User: The target is a DUF2147 domain-containing protein from Chloropicon, possibly just one domain of it.

Target sequence: MLLATARTRLQQQHDDALVVRPGSIEGVWVPPDEESRVTIRRDGSGRFFGHISWLKDTSRAGQLDFRNPRRELRDRKLLGLPILVDFREDAGRRGRAKSLESGKIYDPARGWSVRGKLLLNEETDELRVEGWVGLGPLRVSRSYTWSRFKRTTKD

Starting minibinder: DEDEKEFLEELKEMSESMPDETKKQFEELIKLLENVMKNAGDGADPEERRREFKRVIYALLAIIIALLQKGFIFR

A model of the two together, with the target as the first chain:
């Protein structure tokens, strides 16, 4: 069976295409406090996930997700932890996602998951991350603007 | 109705990680909310039940807002 070779080649082509498409929600993002970086990727099902890919305070890299309400998830490390889960493209905007909906935002500092929405501002290349909790019109929401991480080139 | 069940599950999950004193207050409010939802139409004034419903939800949300002021991921 040679499917592993074909799969590896297809994955490389997919990753290369993502790198050459600036203005995508995929990429590395920096929250306002700059204490972390979150990498957002689209999976094989077309859904988007984001994980903590960098922590400014390296002593936290081995910290565990100990506040998670599910006991079996508490041994996950903070570095690599999924915090944007199962976001979906807006209907009618195939292949050019400016808005992702119906996902969850997980805050490991509290062990809370809230419903969320991600909106790309194509003019500024900034990501609005919105989360809320409540029932219908009786709800609270918070939003923050994340900036795209751009690596400084060095020799 | 399904939205109410989903909201209650979210609240109960959130309470698991709250500080002990806050958790007790939050869980008592969840019980009050469940009671208001269960006893709808049991001879009580419907407008009084709606006011009580909103009061309990606002109290729950106020606790959540207070705890969000110290959040790390969304700052």
């Amino acid at each position: 069976m040679l499917l592993a070779t074909a799969r590896t080649r297809l994955q490389q082509q997919h990753d290369d295409a993502l790198v050459v498409r600036p203005g995508s929600i995929e990429g590395v993002w920096v929250p306002p406090d700059e204490e972390s970086r979150v990498t957002i990727r689209r999976d094989g099902s077309g859904r988007f996930f984001g994980h903590i890919s960098w922590l400014k305070d390296t002593s936290r890299a081995g910290q565990l997700d100990f506040r998670n309400p599910r006991r079996e998830l508490r041994d996950r490390k903070l570095l690599g932890l999924p915090i944007l889960v199962d976001f979906r493209e807006d209907a009618g905007r195939r292949g050019r996602a400016k808005s992702l909906e119906s996902g969850k935002i997980y805050d490991p500092a509290r062990g809370w998951s809230v419903r969320g929405k991600l909106l790309l501002n194509e003019e500024t290349d900034e990501l609005r991350v919105e989360g809320w909790v409540g029932l219908g019109p009786l709800r609270v929401s918070r939003s923050y603007t994340w900036s795209r991480f751009k690596r400084t080139t060095k020799d | 109705d399904e939205d109410e069940k989903e909201f209650l599950e979210e609240l109960k999950e959130m309470s698991e990680s709250m500080p002990d004193e806050t958790k007790k207050q939050f869980e008592e409010l969840i019980k009050l909310l469940e009671n208001v939802m269960k006893n709808a139409g049991d001879g009580a004034d419907p407008e009084e039940r709606r006011r009580e419903f909103k009061r309990v939800i606002y109290a729950l949300l106020a606790i959540i807002i207070a705890l969000l002021q110290k959040g790390f991921i969304f700052r």

Model: Every structure and every verdict on binding here comes from prediction, not measurement.

User: Taking the starting binder as the template, does p.Leu61Asn make the predicted association less stable?

Model: Yes, far less stable in the model. Binder Leu61, in helix 3, packs on target Val133, Arg139 and Val140. With asparagine, no reliable pose emerges, probably because a polar amide suits this largely hydrophobic strand surface poorly.

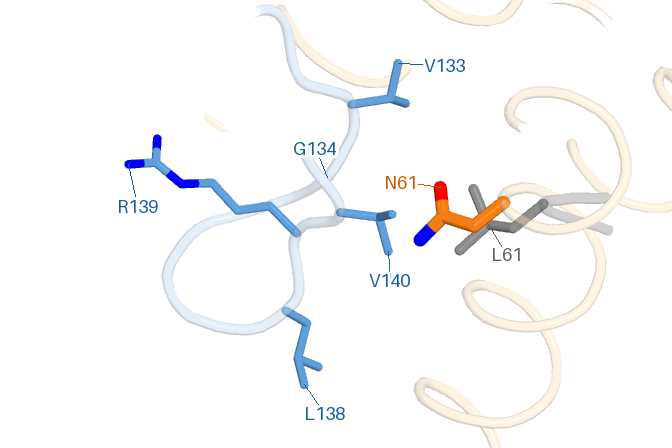
The p.Leu61Asn swap by target Val133, Val140 and neighbours, with the old side chain gray, the new one orange and target residues blue. These views use one predicted model apiece and draw its polar contacts as dashes; the text counts only contacts that most of the models share.

User: Would ordering p.Phe7Leu give me a better predicted binder?

Model: No, a much worse one is predicted. Binder Phe7, in helix 1, rests on target Gly134 and Leu135, and the variant cannot be placed confidently. A flat ring may cover the backbone exposed at a glycine better than leucine does.

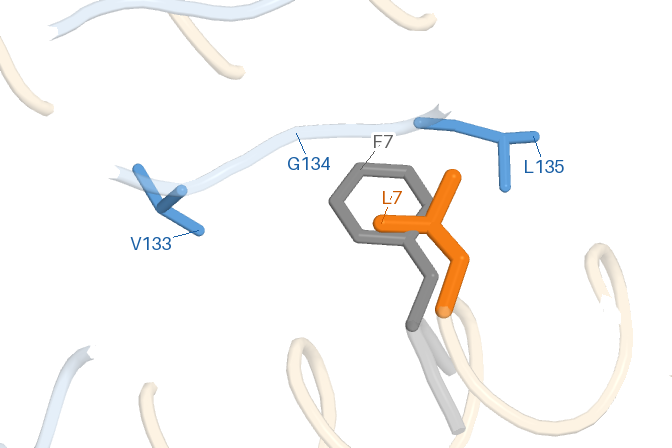
The p.Phe7Leu variant laid onto the earlier pose, by target Val133, Gly134 and Leu135.

User: How do p.Asp3Glu, p.Met14Gln and p.Glu16Gln together affect the modelled bound state?

Model: It is strongly destabilised, with no dependable pose. Binder Asp3 and Glu16 only graze the target, whereas Met14 packs on target Trp112 and Val133 and hydrogen-bonds to Trp112 through its backbone. Added polarity there is a plausible cause, though not isolated.

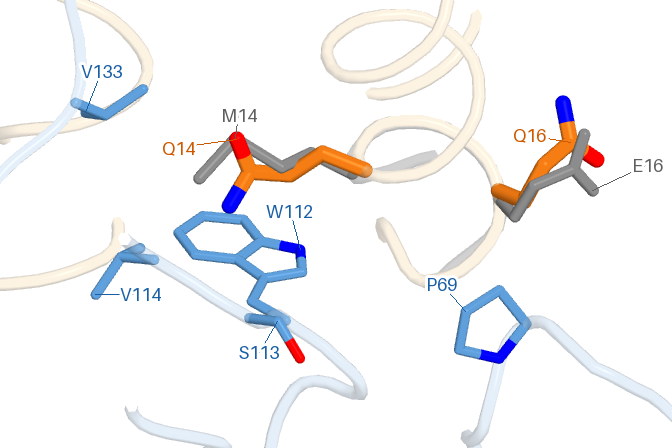
The p.Met14Gln and p.Glu16Gln swaps laid onto the earlier pose, near target Pro69, Trp112 and Val133.

User: With p.Phe7Thr, p.Met14Ile and p.Leu61Trp, is the predicted binder stronger or weaker than the template?

Model: Weaker, by prediction. The bulky Trp61 spreads across target Gly134, Leu135 and residues 138 to 140, while Thr7 keeps only Leu135 and Ile14 only Val133. The pose shifts, and binder Ser17 loses its hydrogen bonds to target Arg110 and Trp112. Gains at one end seemingly fail to repay losses at the other.

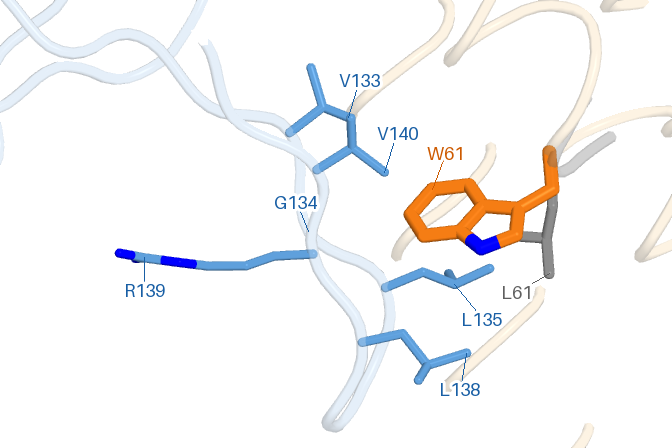
The p.Leu61Trp swap by target Gly134, Leu135 and Val140, with the old binder laid onto the new pose.

User: Should p.Glu10Arg, p.Leu67Ile and p.Gly71Leu give tighter modelled binding?

Model: No, predicted binding is far weaker, and the pose is uncertain. Binder Glu10 forms a salt bridge with target Arg115, which an arginine could repel. Binder Leu67 and Gly71 both lie by target Arg110, where new shapes might fit poorly. The causes cannot be separated here.

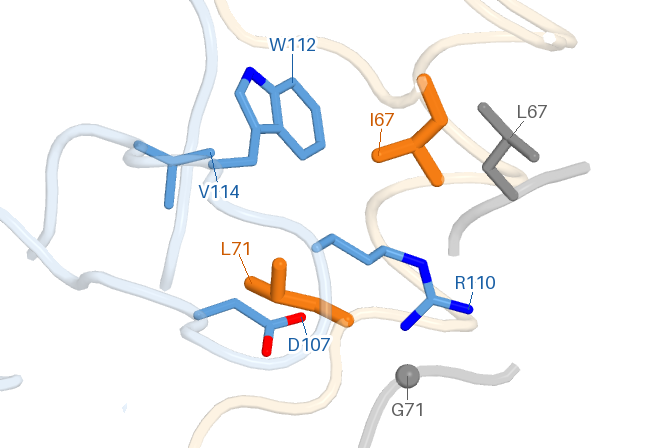
The p.Gly71Leu and p.Leu67Ile swaps near target Arg110 and Trp112.

User: Is combining p.Glu13Gln, p.Met18Phe and p.Leu67Phe expected to enhance or reduce affinity?

Model: It is expected to do neither. Gln13 keeps target Pro69, reaches Trp112 and hydrogen-bonds to the Ser113 backbone. Phe18 packs on Trp112 as methionine did. However, Phe67 only brushes the target, and the backbone hydrogen bonds from binder positions 14 and 67 disappear, so the changes may cancel.

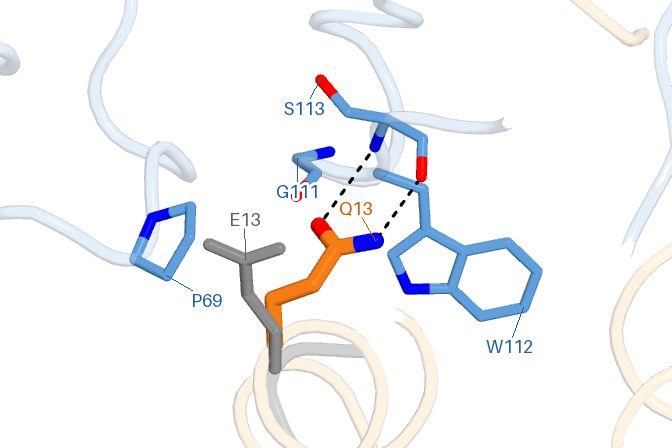
The p.Glu13Gln swap beside target Pro69, Trp112 and Ser113.

User: Does p.Leu67Ile alone make the predicted association less stable?

Model: No, modelled stability is about the same. Isoleucine retains the packing on target Trp112, although the backbone hydrogen bond to Arg110 goes. The earlier large loss therefore probably involves p.Glu10Arg or p.Gly71Leu.

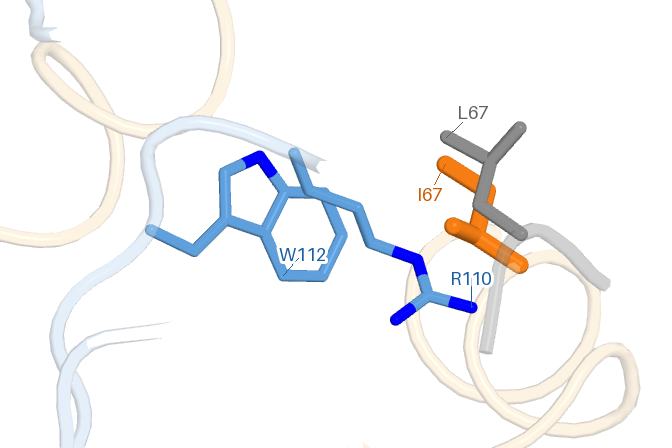
The p.Leu67Ile swap beside target Arg110 and Trp112.

User: Would ordering p.Met14Tyr, p.Met18Ser and p.Lys54Ser together get me a better predicted binder?

Model: No, a far worse one in the model, with no trustworthy pose. Both binder methionines pack on target Trp112, while Lys54 hardly reaches Leu138. Tyrosine may crowd the indole ring and serine leave it uncovered, but neither is tested alone.

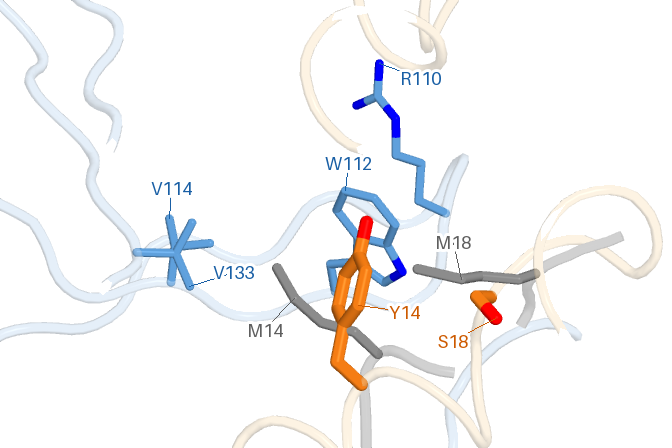
The p.Met14Tyr and p.Met18Ser swaps laid onto the earlier pose, near target Trp112 and Val133.

User: What do p.Glu6Gln, p.Leu67Ile and p.Arg75Asp do to the modelled bound state?

Model: It is essentially unaltered. Gln6 moves into contact with target Arg115, and Ile67 preserves both Trp112 packing and the backbone bond to Arg110. The binder's terminal residue loses its backbone hydrogen bond to target Asp33, which appears dispensable in this combination.

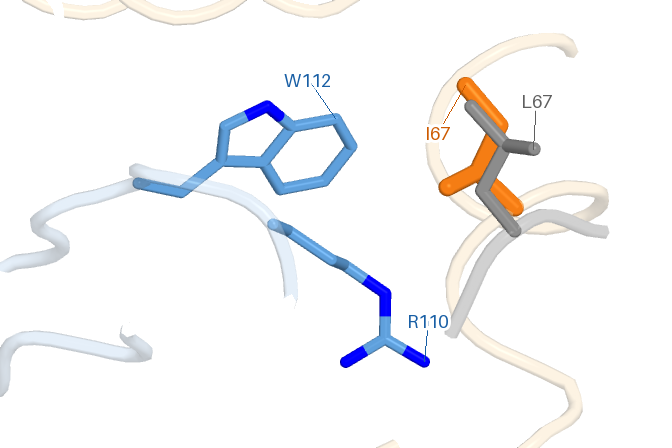
The p.Leu67Ile swap with target Arg110 and Trp112.

User: Is the p.Ser17Asn variant predicted to be stronger or weaker than the template?

Model: It is predicted to be stronger, and becomes the template. Binder Ser17 hydrogen-bonds to target Trp112 and the Arg110 backbone. Asn17 gives up Trp112 but bonds to the backbones of both Arg67 and Arg110, and packs on Arg110. Its longer amide seems to bridge two target loops, outweighing binder Leu67's lost bond to Arg110.

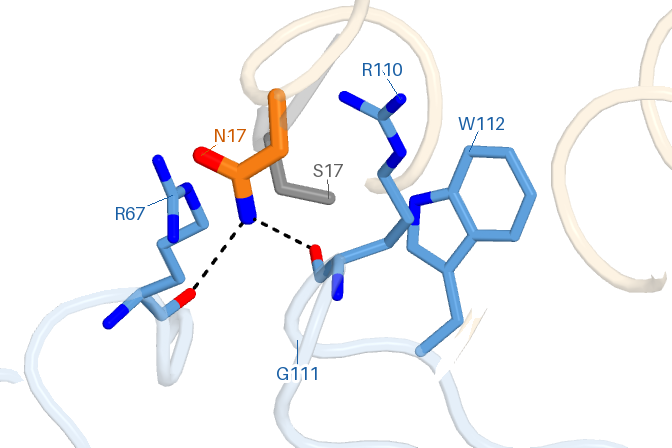
The p.Ser17Asn swap among target Arg67, Arg110 and Trp112.

User: Do p.Asp3His, p.Glu13Gln and p.Leu61Met tighten predicted binding?

Model: No, computed binding is weaker. Binder positions 3 and 13 keep their contacts, and Leu67 regains its Arg110 bond, but Met61 loses target Val133. Leucine's branched end may fill that patch better, though the trial does not isolate it.

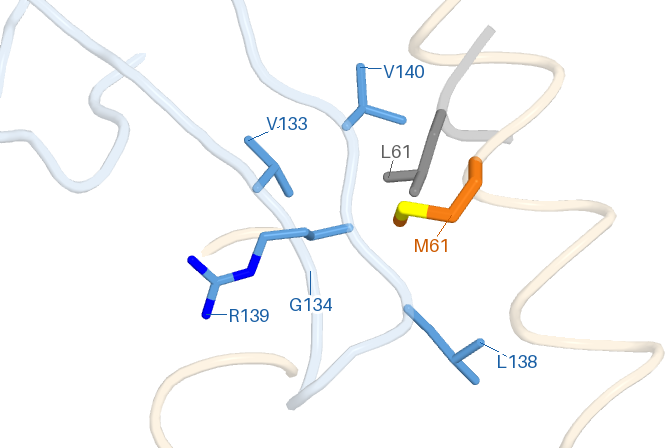
The p.Leu61Met swap by target Val133, Gly134, Arg139 and Val140.

User: Are p.Tyr58Phe, p.Leu61Met and p.Leu67Met together expected to enhance or reduce affinity?

Model: They are expected to reduce it. Phe58 keeps target Leu138 but loses Val140, Met61 holds only Val140, and Met67 leaves Trp112. Helix 3's hydrophobic packing thins, and a new salt bridge from binder Asp3 to target Arg115 apparently cannot compensate.

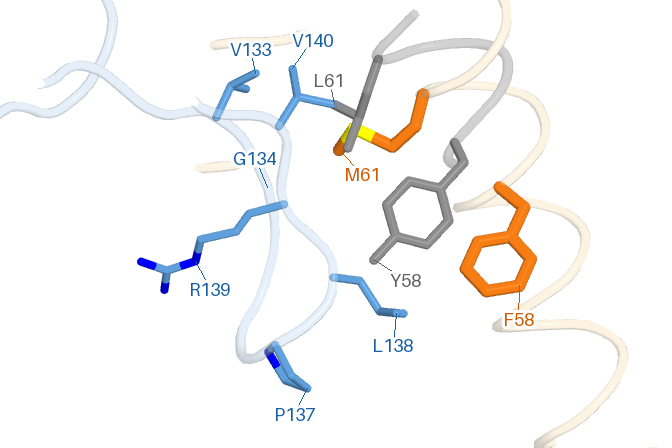
The p.Leu61Met and p.Tyr58Phe swaps near target Val133, Leu138 and Val140.

User: Does p.Met14Ile alone make the predicted association less stable?

Model: Yes, much less stable in the model. Ile14 still packs on target Trp112 and adds Val133, but lacks the backbone hydrogen bond to Trp112. These contacts do not readily explain so large a drop.

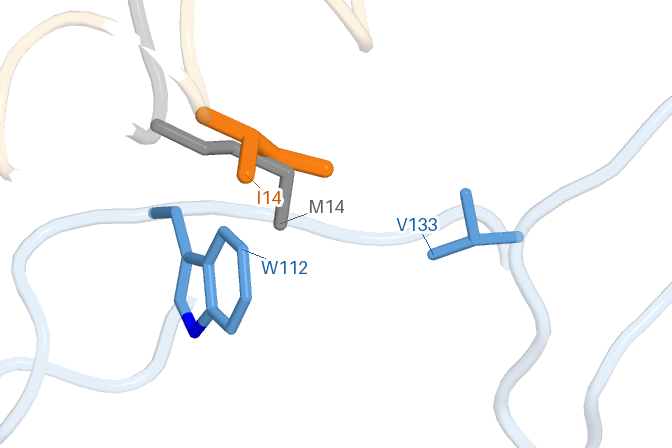
The p.Met14Ile swap beside target Trp112 and Val133.

User: Would ordering p.Leu61Met, p.Ile64Met and p.Phe74Val give me a better predicted binder?

Model: No, a much worse one is predicted, without a credible pose. Binder Ile64 packs on target Trp112 and Val133, while Phe74, in the tail, lies against Ile105, Val114 and Tyr144. Valine may underfill that site, but with Leu61 also replaced, no single swap can be blamed.

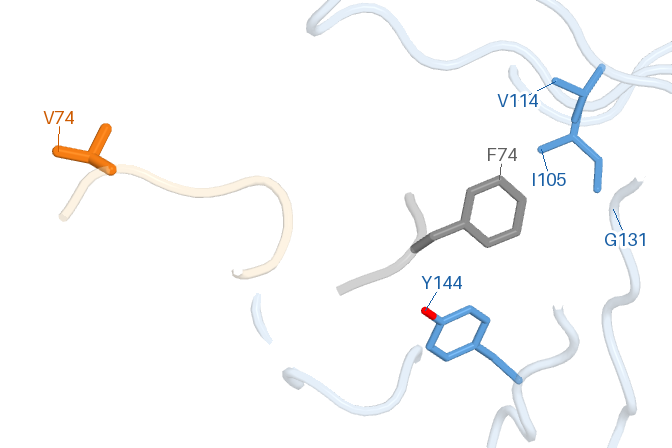
The p.Phe74Val variant laid onto the earlier pose, by target Ile105, Val114 and Tyr144.

User: How do p.Met14Ile, p.Ile65Ser and p.Ile73Leu affect the modelled bound state?

Model: It stays about as stable. Ile14 again packs on target Trp112 and Val133, Ser65 largely withdraws from the target, and Leu73 keeps only Asp107. Binder Glu13 gains target Trp112, and Leu61 gains Leu138. The cost of Ile14 thus seems to depend on its surroundings.

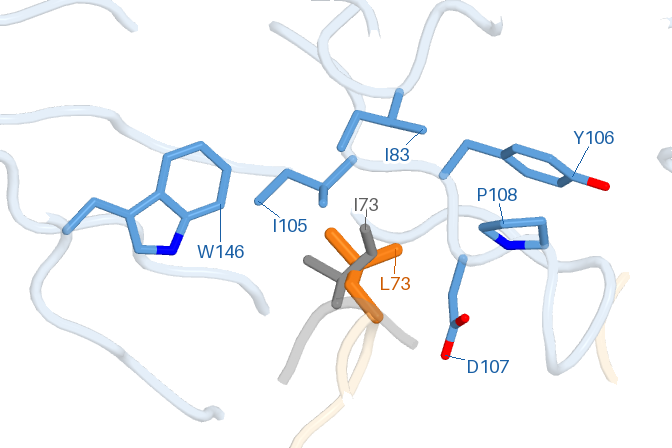
The p.Ile73Leu swap near target Ile83, Ile105 and Asp107.

User: Is the p.Glu13Gly variant predicted to be stronger or weaker than the template?

Model: Weaker, according to the model. Binder position 13 loses its packing on target Pro69, and the pose shifts, despite adding contacts around helix 3 and the tail. Glycine may also loosen helix 1.

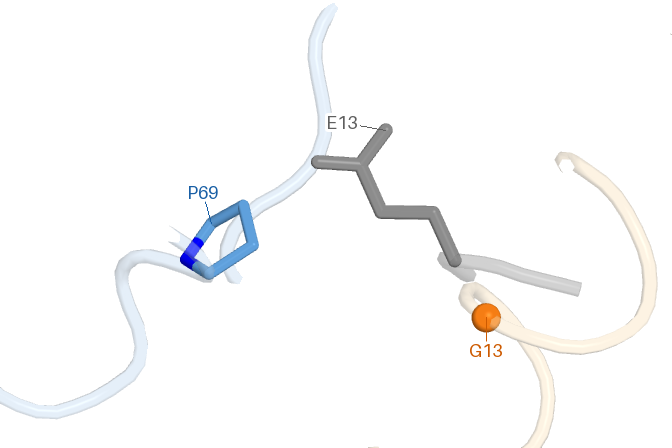
The p.Glu13Gly swap next to target Pro69.

User: With p.Glu10Ile, p.Glu13Gly and p.Leu68Met, is predicted binding tighter?

Model: Yes, it is predicted to be tighter, and this becomes the template. Glu10 has no stable contact in the outgoing template, while Ile10 grazes target Arg115 and Val133. Met68 moves from target Asp107 and Trp112 to Arg142. Binder Glu6 gains a salt bridge with Arg115, and Leu67 regains its Arg110 bond. Since Gly13 alone is unfavourable, one or both of the other swaps probably compensate.

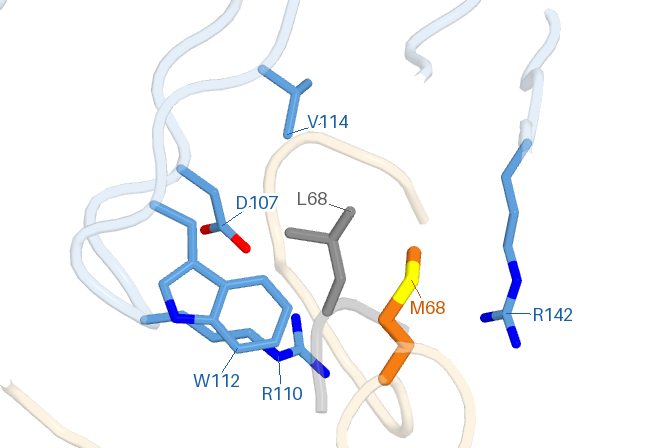
The p.Leu68Met swap among target Asp107, Trp112 and Arg142.

User: Are p.Met14Ile, p.Ile65Ser and p.Lys70Gln expected to enhance or reduce affinity?

Model: They are expected to enhance it, giving a new template. Ile14 keeps only target Trp112, Ser65 still meets Val140, and Gln70 stays marginal. Binder Ile10, Leu61 and Ile64 gain target Val133, Leu138 and Val140, respectively. Closer hydrophobic packing, or removing a positive charge near target Arg110, could contribute, but neither is isolated.

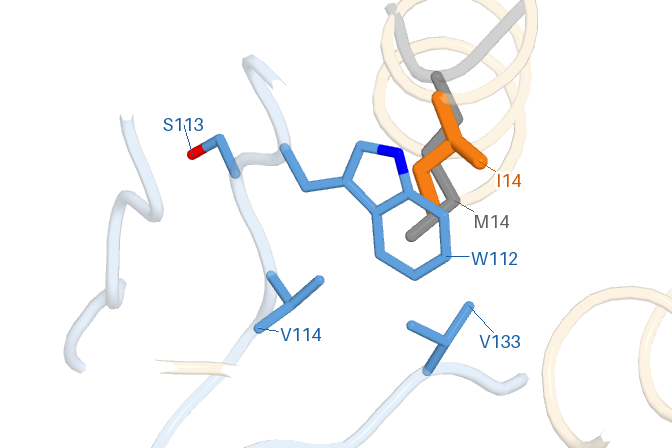
The p.Met14Ile swap near target Trp112, Val114 and Val133.

User: Do p.Gln69Leu, p.Gln70Leu and p.Gly71Leu make the predicted association less stable?

Model: Yes, far less stable in the model. Leu69 and Leu70 offer little contact. Leu71 packs on target Arg110 and Trp112, but binder positions 67 and 71 both lose backbone bonds to Arg110, and positions 64 and 68 leave Val140. The turn after helix 3 may need glycine, as both trials containing Leu71 fare badly.

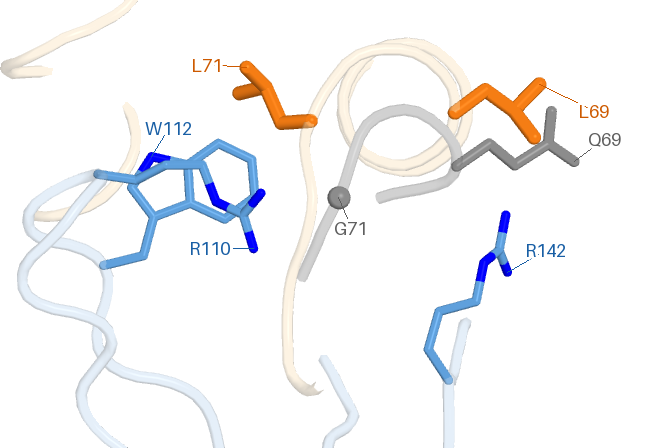
The p.Gly71Leu and p.Gln69Leu swaps near target Arg110, Trp112 and Arg142.

User: Which design is best overall, and what does this target want?

Model: The current template is predicted to bind far better than the start, with a confidently modelled interface. It carries p.Glu10Ile, p.Glu13Gly, p.Met14Ile, p.Ser17Asn, p.Ile65Ser, p.Leu68Met and p.Lys70Gln.

Its sequence is: DEDEKEFLEILKGISENMPDETKKQFEELIKLLENVMKNAGDGADPEERRREFKRVIYALLAIISALMQQGFIFR

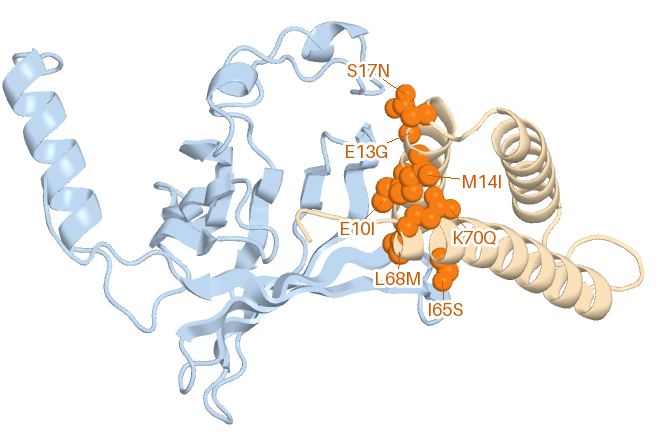
The whole final complex, with the target pale blue, the binder pale orange and side chains differing from the start as orange spheres.

The predictions favour hydrophobic cover for the target strands from Val133 to Val140, supplied by binder Phe7, Ile10, Leu61 and Ile64, and for target Trp112, supplied by positions 14, 64 and 67. At the edges, they favour Asn17 bonding to the target's Arg67 and Arg110 backbones, and an acidic Glu6 facing Lys104 and Arg115. In the tail, the best model has Gly71 bonding to target Arg110, with Phe72 and Phe74 on nonpolar patches.

They disfavour leucine at binder position 7 and every replacement tried for Leu61. On evidence from combined swaps only, they also disfavour arginine at 10, glutamine or tyrosine at 14, leucine at 71 and valine at 74. Gly13 and Ile14 each lower predicted binding alone, and are favoured only in combination.